Target, a DUF1330 domain-containing protein from Candidatus Pelagibacteraceae: MKGYWIATYSEIKDPERMKKYADKAKEAVLKHSGKILARSANNIALEGREMVRIALAEFPDVETAKKCYDSEEYVEARTYLKDNVIREHMIFEGME

Starting minibinder, 91 residues: MSAAEREFERLYREALRIQQEFLTALDDLSDDPDADEEAERRLRRRKRELYRRHERVYRRARRAFRRIGGPSDRQREDMDRIQNVLDYLRN

Predicted structure:
Amino acid sequence: MKGYWIATYSEIKDPERMKKYADKAKEAVLKHSGKILARSANNIALEGREMVRIALAEFPDVETAKKCYDSEEYVEARTYLKDNVIREHMIFEGME
Amino acid sequence: MSAAEREFERLYREALRIQQEFLTALDDLSDDPDADEEAERRLRRRKRELYRRHERVYRRARRAFRRIGGPSDRQREDMDRIQNVLDYLRN
Repeated sequence: MKGYWIATYSEIKDPERMKKYADKAKEAVLKHSGKILARSANNIALEGREMVRIALAEFPDVETAKKCYDSEEYVEARTYLKDNVIREHMIFEGME
Repeated sequence: MSAAEREFERLYREALRIQQEFLTALDDLSDDPDADEEAERRLRRRKRELYRRHERVYRRARRAFRRIGGPSDRQREDMDRIQNVLDYLRN
């Protein structure tokens, strides 16, 4: 079963710091056998409020996604988010 | 919802679109491996254009916000977000 990682951002204060996070997070995801499926400011809110940005990644399984999140590489990447964003970030299991 | 609240929500959404347009411009520059000084000058010009548009949105949003006789916590946060985008887009 694939592991999916989704982050929805309701606020980004400094877009350039967000860019630094995004580059380093991609490196961490790729190092842990993950694949970035989408990162976009373009979204349509069908219910509730539009997001500033949405990111979606796929991993071989949930365990691998969690290891990526806990990794030194991702922890370093996350330092660029401190005091910069409001987001919801979670991992869920796919059907395949 | 009052007329002032409806106008403020509309202006918040316009401010959000301005921020999304700037994020897209940053992504486009970052994703171009051949980006040069002219591409960076285009981004700066785009930033100034977005700033001018956002300044008008900010002034209107501030007026509408003042007309809300008891703004909610969310409305106060939204006004702060509109201000943050103005400050960020300023050269």

The site combined a hydrophobic patch on the target (Ile12, Pro15, Ala41, Val52) with charged residues, including Glu16, Lys19, Arg49, Glu50 and Arg53. The binder laid helix 1 across it, with helix 3 alongside. All structures and effects described here were computed, and none was confirmed by experiment. Mutations always refer to the binder, and each design was made from the incumbent, the best design so far.

Design 1, Ser30Arg + Arg81Tyr, was predicted to engage the target far less strongly than the incumbent did. Ser30, on helix 1, had hydrogen-bonded to target Lys19, and Arg81, on helix 3, had formed a salt bridge with target Glu11. The variant had no reliable pose. Placing a positive charge beside the lysine or losing the bridge could each have been responsible.

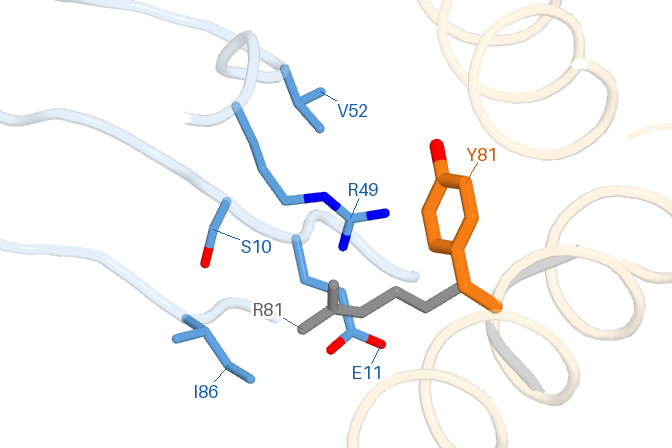
Arg81Tyr, laid onto the earlier pose near target Glu11 and Arg49, with the old side chain gray, the new one orange and target residues blue. Dashes in these pictures mark polar contacts in a single prediction; the text goes by what most predictions agree on, which may be fewer bonds.

Design 2, Leu16Glu, placed below the incumbent in predicted binding. The helix 1 leucine had rested against target Glu50 and Val52, and the glutamate variant could not be positioned with confidence. An acid probably suited neither the like charge nor the hydrophobic valine.

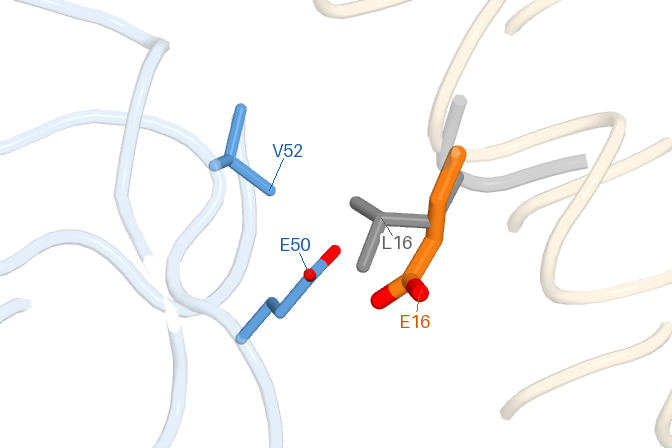
Leu16Glu with target Glu50 and Val52.

In design 3, the predicted affinity of Leu23Asn trailed the incumbent's by a wide margin. Leu23, in the middle of helix 1, had covered target Pro15, and no dependable pose emerged without it. A small polar amide was presumably a poor partner for the nonpolar proline ring.

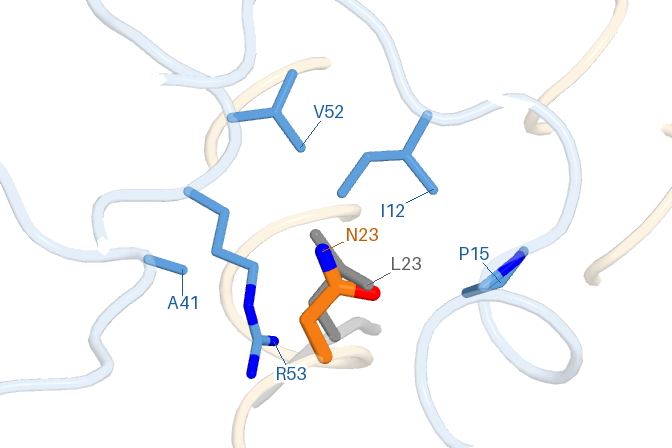
Leu23Asn with target Ile12, Pro15, Ala41 and Val52.

Design 4, Gln19Trp + Gln20Arg, was neither a gain nor a loss in modelled binding. On helix 1, Trp19 kept the glutamine's hydrogen bond to the target Ile12 backbone and its contact with Val52, and also reached Pro15. Arg20 gave up a backbone hydrogen bond to target Ala41 but gained Val52 packing and a salt bridge to Glu50. Binder Leu16 lost its packing and Glu9 its bridge to target Arg49, which may have offset the additions.

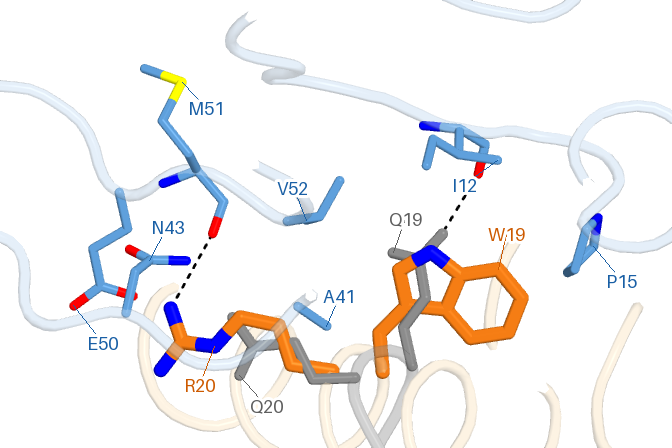
Gln19Trp + Gln20Arg with target Ile12, Pro15, Ala41, Glu50 and Val52.

Design 5, Arg74Asp, was predicted to engage the target about as strongly as the incumbent did. Arg74, on helix 3, had lain against target Arg49 despite their like charges. The aspartate hardly reached that residue, so any relief of repulsion seemed to be balanced by lost contact.

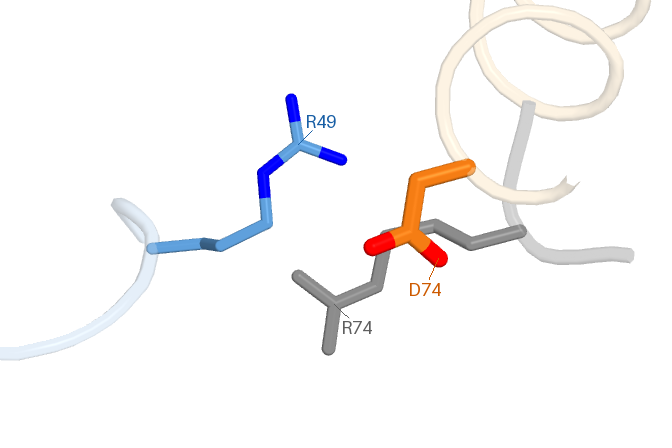
Arg74Asp with target Arg49.

Design 6, Leu26Val, fell below the incumbent in computed binding. Leu26, on helix 1, had packed against target Pro15 and Glu16, whereas the valine variant's pose was uncertain. Valine is shorter and branches next to the backbone, so it may have lacked the reach while also being less favorable in a helix.

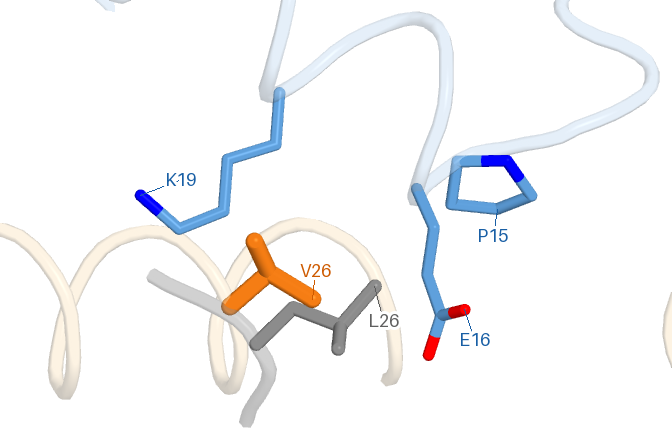
Leu26Val with target Pro15, Glu16 and Lys19.

In design 7, the expected affinity of Glu9Arg + Leu23Pro lagged far behind the incumbent's, and no trustworthy pose remained. Glu9, early in helix 1, had paired with target Arg49, which an arginine would tend to repel. Proline removed the leucine that covered target Pro15 and probably disrupted the helix. The two effects could not be separated.

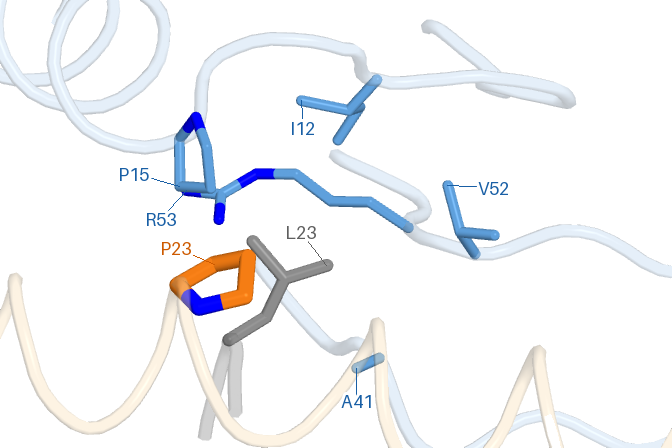
Leu23Pro with target Ile12, Pro15, Ala41 and Val52.

Design 8, Gln20Arg alone, brought no appreciable change in predicted binding. The arginine kept the glutamine's contacts with target Ala41, lost the hydrogen bond to the Met51 backbone, and added Val52 packing and a salt bridge to Glu50. As in design 4, that bridge came with no net benefit, perhaps because exposed charges are already well satisfied by water.

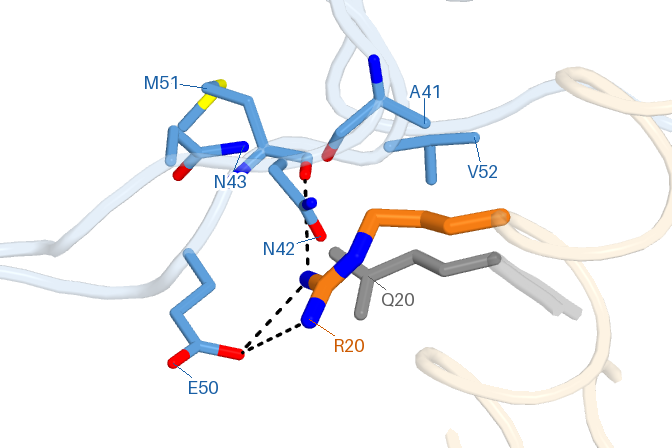
Gln20Arg with target Ala41, Glu50, Met51 and Val52.

Design 9, Thr24Asp + Ser30Tyr, was modelled as engaging the target less strongly than the incumbent did, and its placement was unreliable. Thr24, on helix 1, had only grazed target Ala41 and Asn42, while Ser30 had bonded to Lys19. A bulky ring may have crowded the lysine, though the new acid could also have been responsible.

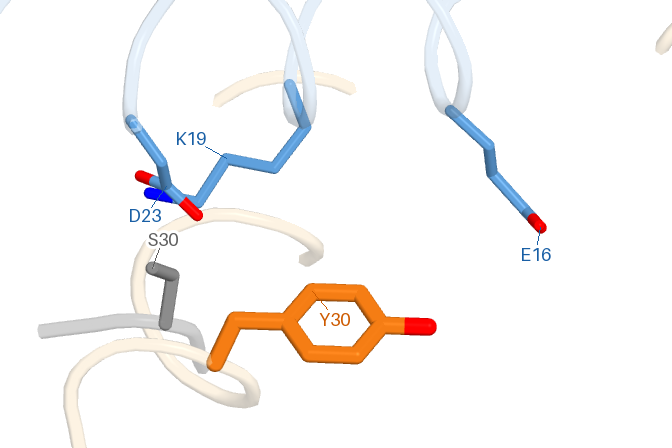
Ser30Tyr with target Glu16, Lys19 and Asp23.

Design 10, Gln19Phe + Arg74Ser, came out about level with the incumbent in predicted binding. Phe19 traded the hydrogen bond to the target Ile12 backbone for packing on Ile12 and Pro15, and kept Val52. Ser74 scarcely touched target Arg49, and binder Asn84 lost its hold on target Lys13. Once again, an aromatic ring at 19 was accommodated without the pair gaining anything.

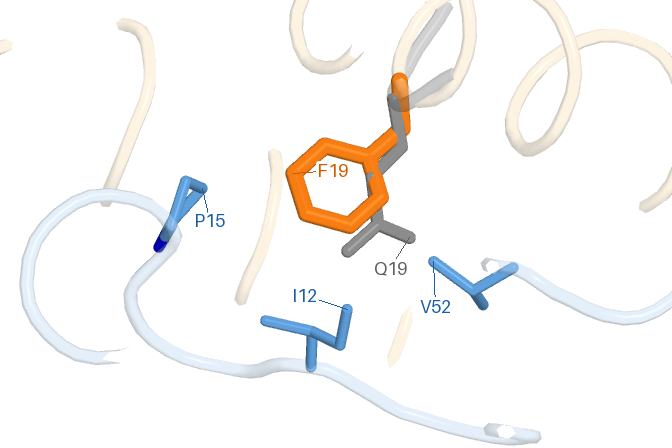
Gln19Phe with target Ile12, Pro15 and Val52.

In design 11, the computed affinity of Tyr12Phe + Leu26Ile trailed the incumbent's, with no well-defined pose. Tyr12, on helix 1, had leaned on target Arg49, and phenylalanine kept its ring but not its hydroxyl. Isoleucine shares valine's branching and may likewise have fitted poorly against target Pro15, but neither mutation was tested alone.

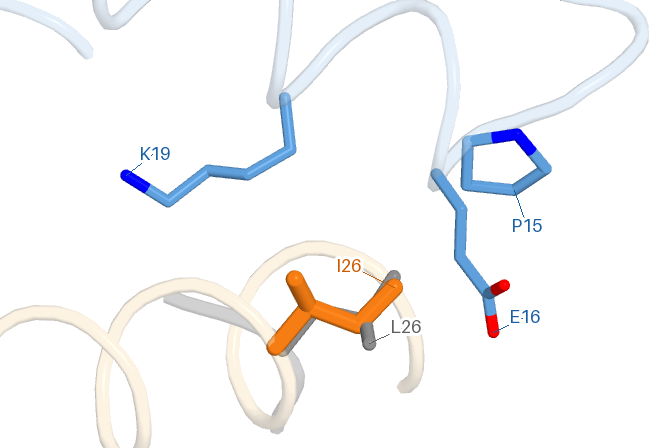
Leu26Ile with target Pro15, Glu16 and Lys19.

Design 12, Arg81His + Asn84Trp, was a step backward in predicted binding and left the pose in doubt. Both positions lay on helix 3. Histidine, shorter and mostly neutral, was unlikely to preserve the bridge to target Glu11. Tryptophan replaced a compact amide that had hydrogen-bonded to the target Lys13 backbone. Either change could have loosened this helix's grip.

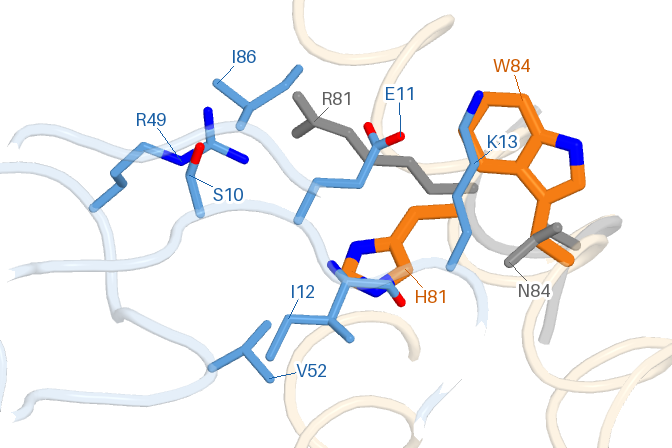
Arg81His + Asn84Trp with target Glu11, Ile12, Lys13 and Arg49.

Design 13, Asp32Asn + Leu86Tyr, was predicted to engage the target more strongly than the incumbent did. Neither position 32, in a loop, nor position 86, on helix 3, touched the target steadily before or after. Binder Leu23 gained packing on target Ile12 and Ser30 lost packing on Lys19, but similar shifts had accompanied design 8, so the contacts did not explain the gain. Both mutations were carried forward in the new incumbent.

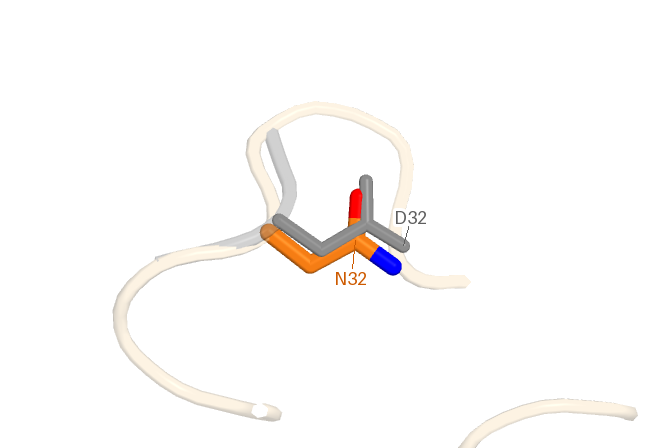
Asp32Asn, with the old binder laid onto the new pose and no target residue close enough to be drawn.

Design 14, Leu26Ala, placed far below the incumbent in modelled binding. The leucine had by now spanned target Pro15 and Lys19, and alanine kept only Lys19. Binder Tyr88 also came off Pro15, Leu23 left target Ile12, and Asn84 lost its bond to the Lys13 backbone. A new bridge from binder Lys47 to target Glu16 did not compensate. Since alanine favors helices, this loss pointed to leucine's reach and bulk as the important features.

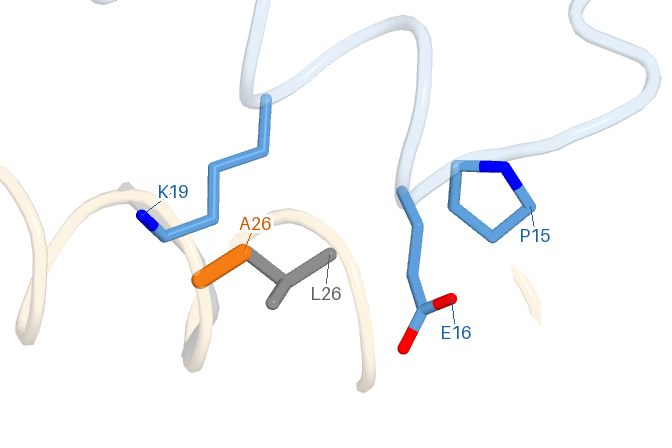
Leu26Ala with target Pro15, Glu16 and Lys19.

In design 15, the predicted affinity of Asp27Ala + Ser30Ala fell far short of the incumbent's, and no credible pose was found. Near the end of helix 1, Asp27 had bridged target Arg39 and Arg53, and Ser30 had hydrogen-bonded to target Asp23. Methyl groups could do neither, suggesting that at least one of these polar anchors mattered.

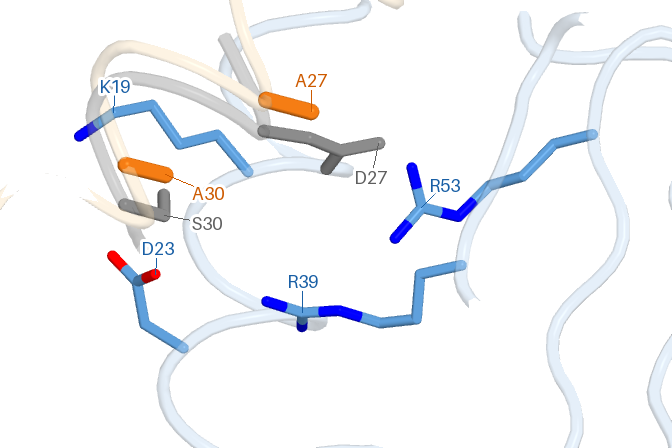
Asp27Ala + Ser30Ala with target Lys19, Asp23, Arg39 and Arg53.

Design 16, Gln19Asn, was a large improvement in predicted binding. The shorter amide gave up the hydrogen bond to the target Ile12 backbone and only brushed Val52. Binder Leu16 left Val52 too, and Gln20 lost its backbone hydrogen bonds. In exchange, binder Tyr12 formed hydrogen bonds to target Arg49 and Glu50, and Phe22 packed against target Glu16. A smaller residue may have let helix 1 settle differently, in a way that glutamine and the aromatic rings had not. This design became the incumbent.

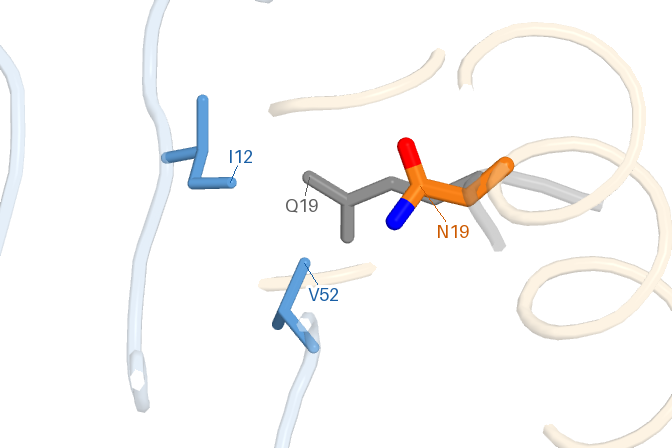
Gln19Asn with target Ile12 and Val52.

Design 17, Tyr12Ile + Arg44Gly, was predicted to engage the target far less strongly than the incumbent did, and had no secure pose. Isoleucine could not supply tyrosine's hydrogen bonds to target Arg49 and Glu50. Glycine removed a salt bridge to target Glu16 and may have weakened helix 2. Each was a plausible cause.

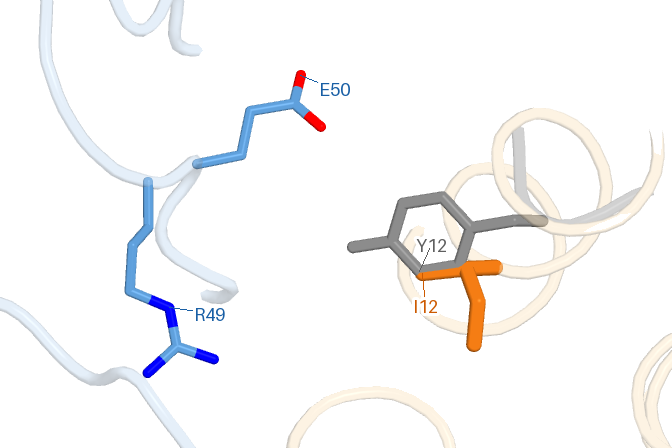
Tyr12Ile with target Arg49 and Glu50.

The best overall was design 16, carrying Gln19Asn + Asp32Asn + Leu86Tyr. It had a confidently modelled interface and was predicted to bind far better than the starting binder.

Final sequence: MSAAEREFERLYREALRINQEFLTALDDLSDNPDADEEAERRLRRRKRELYRRHERVYRRARRAFRRIGGPSDRQREDMDRIQNVYDYLRN

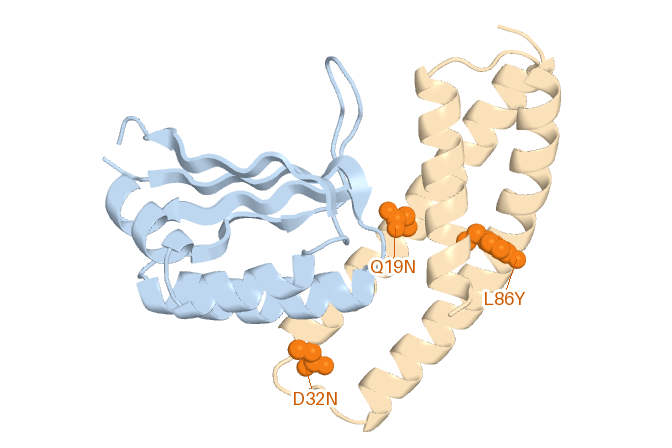
The final complex, with the target pale blue, the binder pale orange and the side chains that differ from the start as orange spheres.

The predictions favored a hydrophobic cover over target Pro15, supplied by binder Phe22, Leu23, Leu26 and Tyr88. The clearest evidence was for leucine at 23 and 26, and for leucine over an acid at 16, beside target Glu50. Position 19 did best with a short amide that made little contact itself.

Around that core, the favored design matched the target's charges. Binder Asp27 and Asp31 faced target Arg53 and Arg39, Glu77 and Asp78 faced Arg49, Arg44 and Lys47 faced Glu16, and Arg13, Arg74 and Arg81 faced Glu50. Hydrogen bonds ran from binder Tyr12 to target Arg49 and Glu50, from Ser30 to Lys19 and Asp23, and from Asn84 to the backbone of Ile12 and Lys13. Support for these polar positions came only from paired mutations or the modelled pose. Positions 20 and 74 tolerated the substitutions tried, and the pair at 32 and 86 helped for reasons that remained unclear.

The predictions argued against a polar residue or proline at 23, shorter side chains at 26, an acid at 16, and stripping the polar groups from 27 and 30 together. Bulky residues at 30 appeared only in designs that fared worse, while extra aromatic packing at 19 and a salt bridge from 20 brought no predicted gain.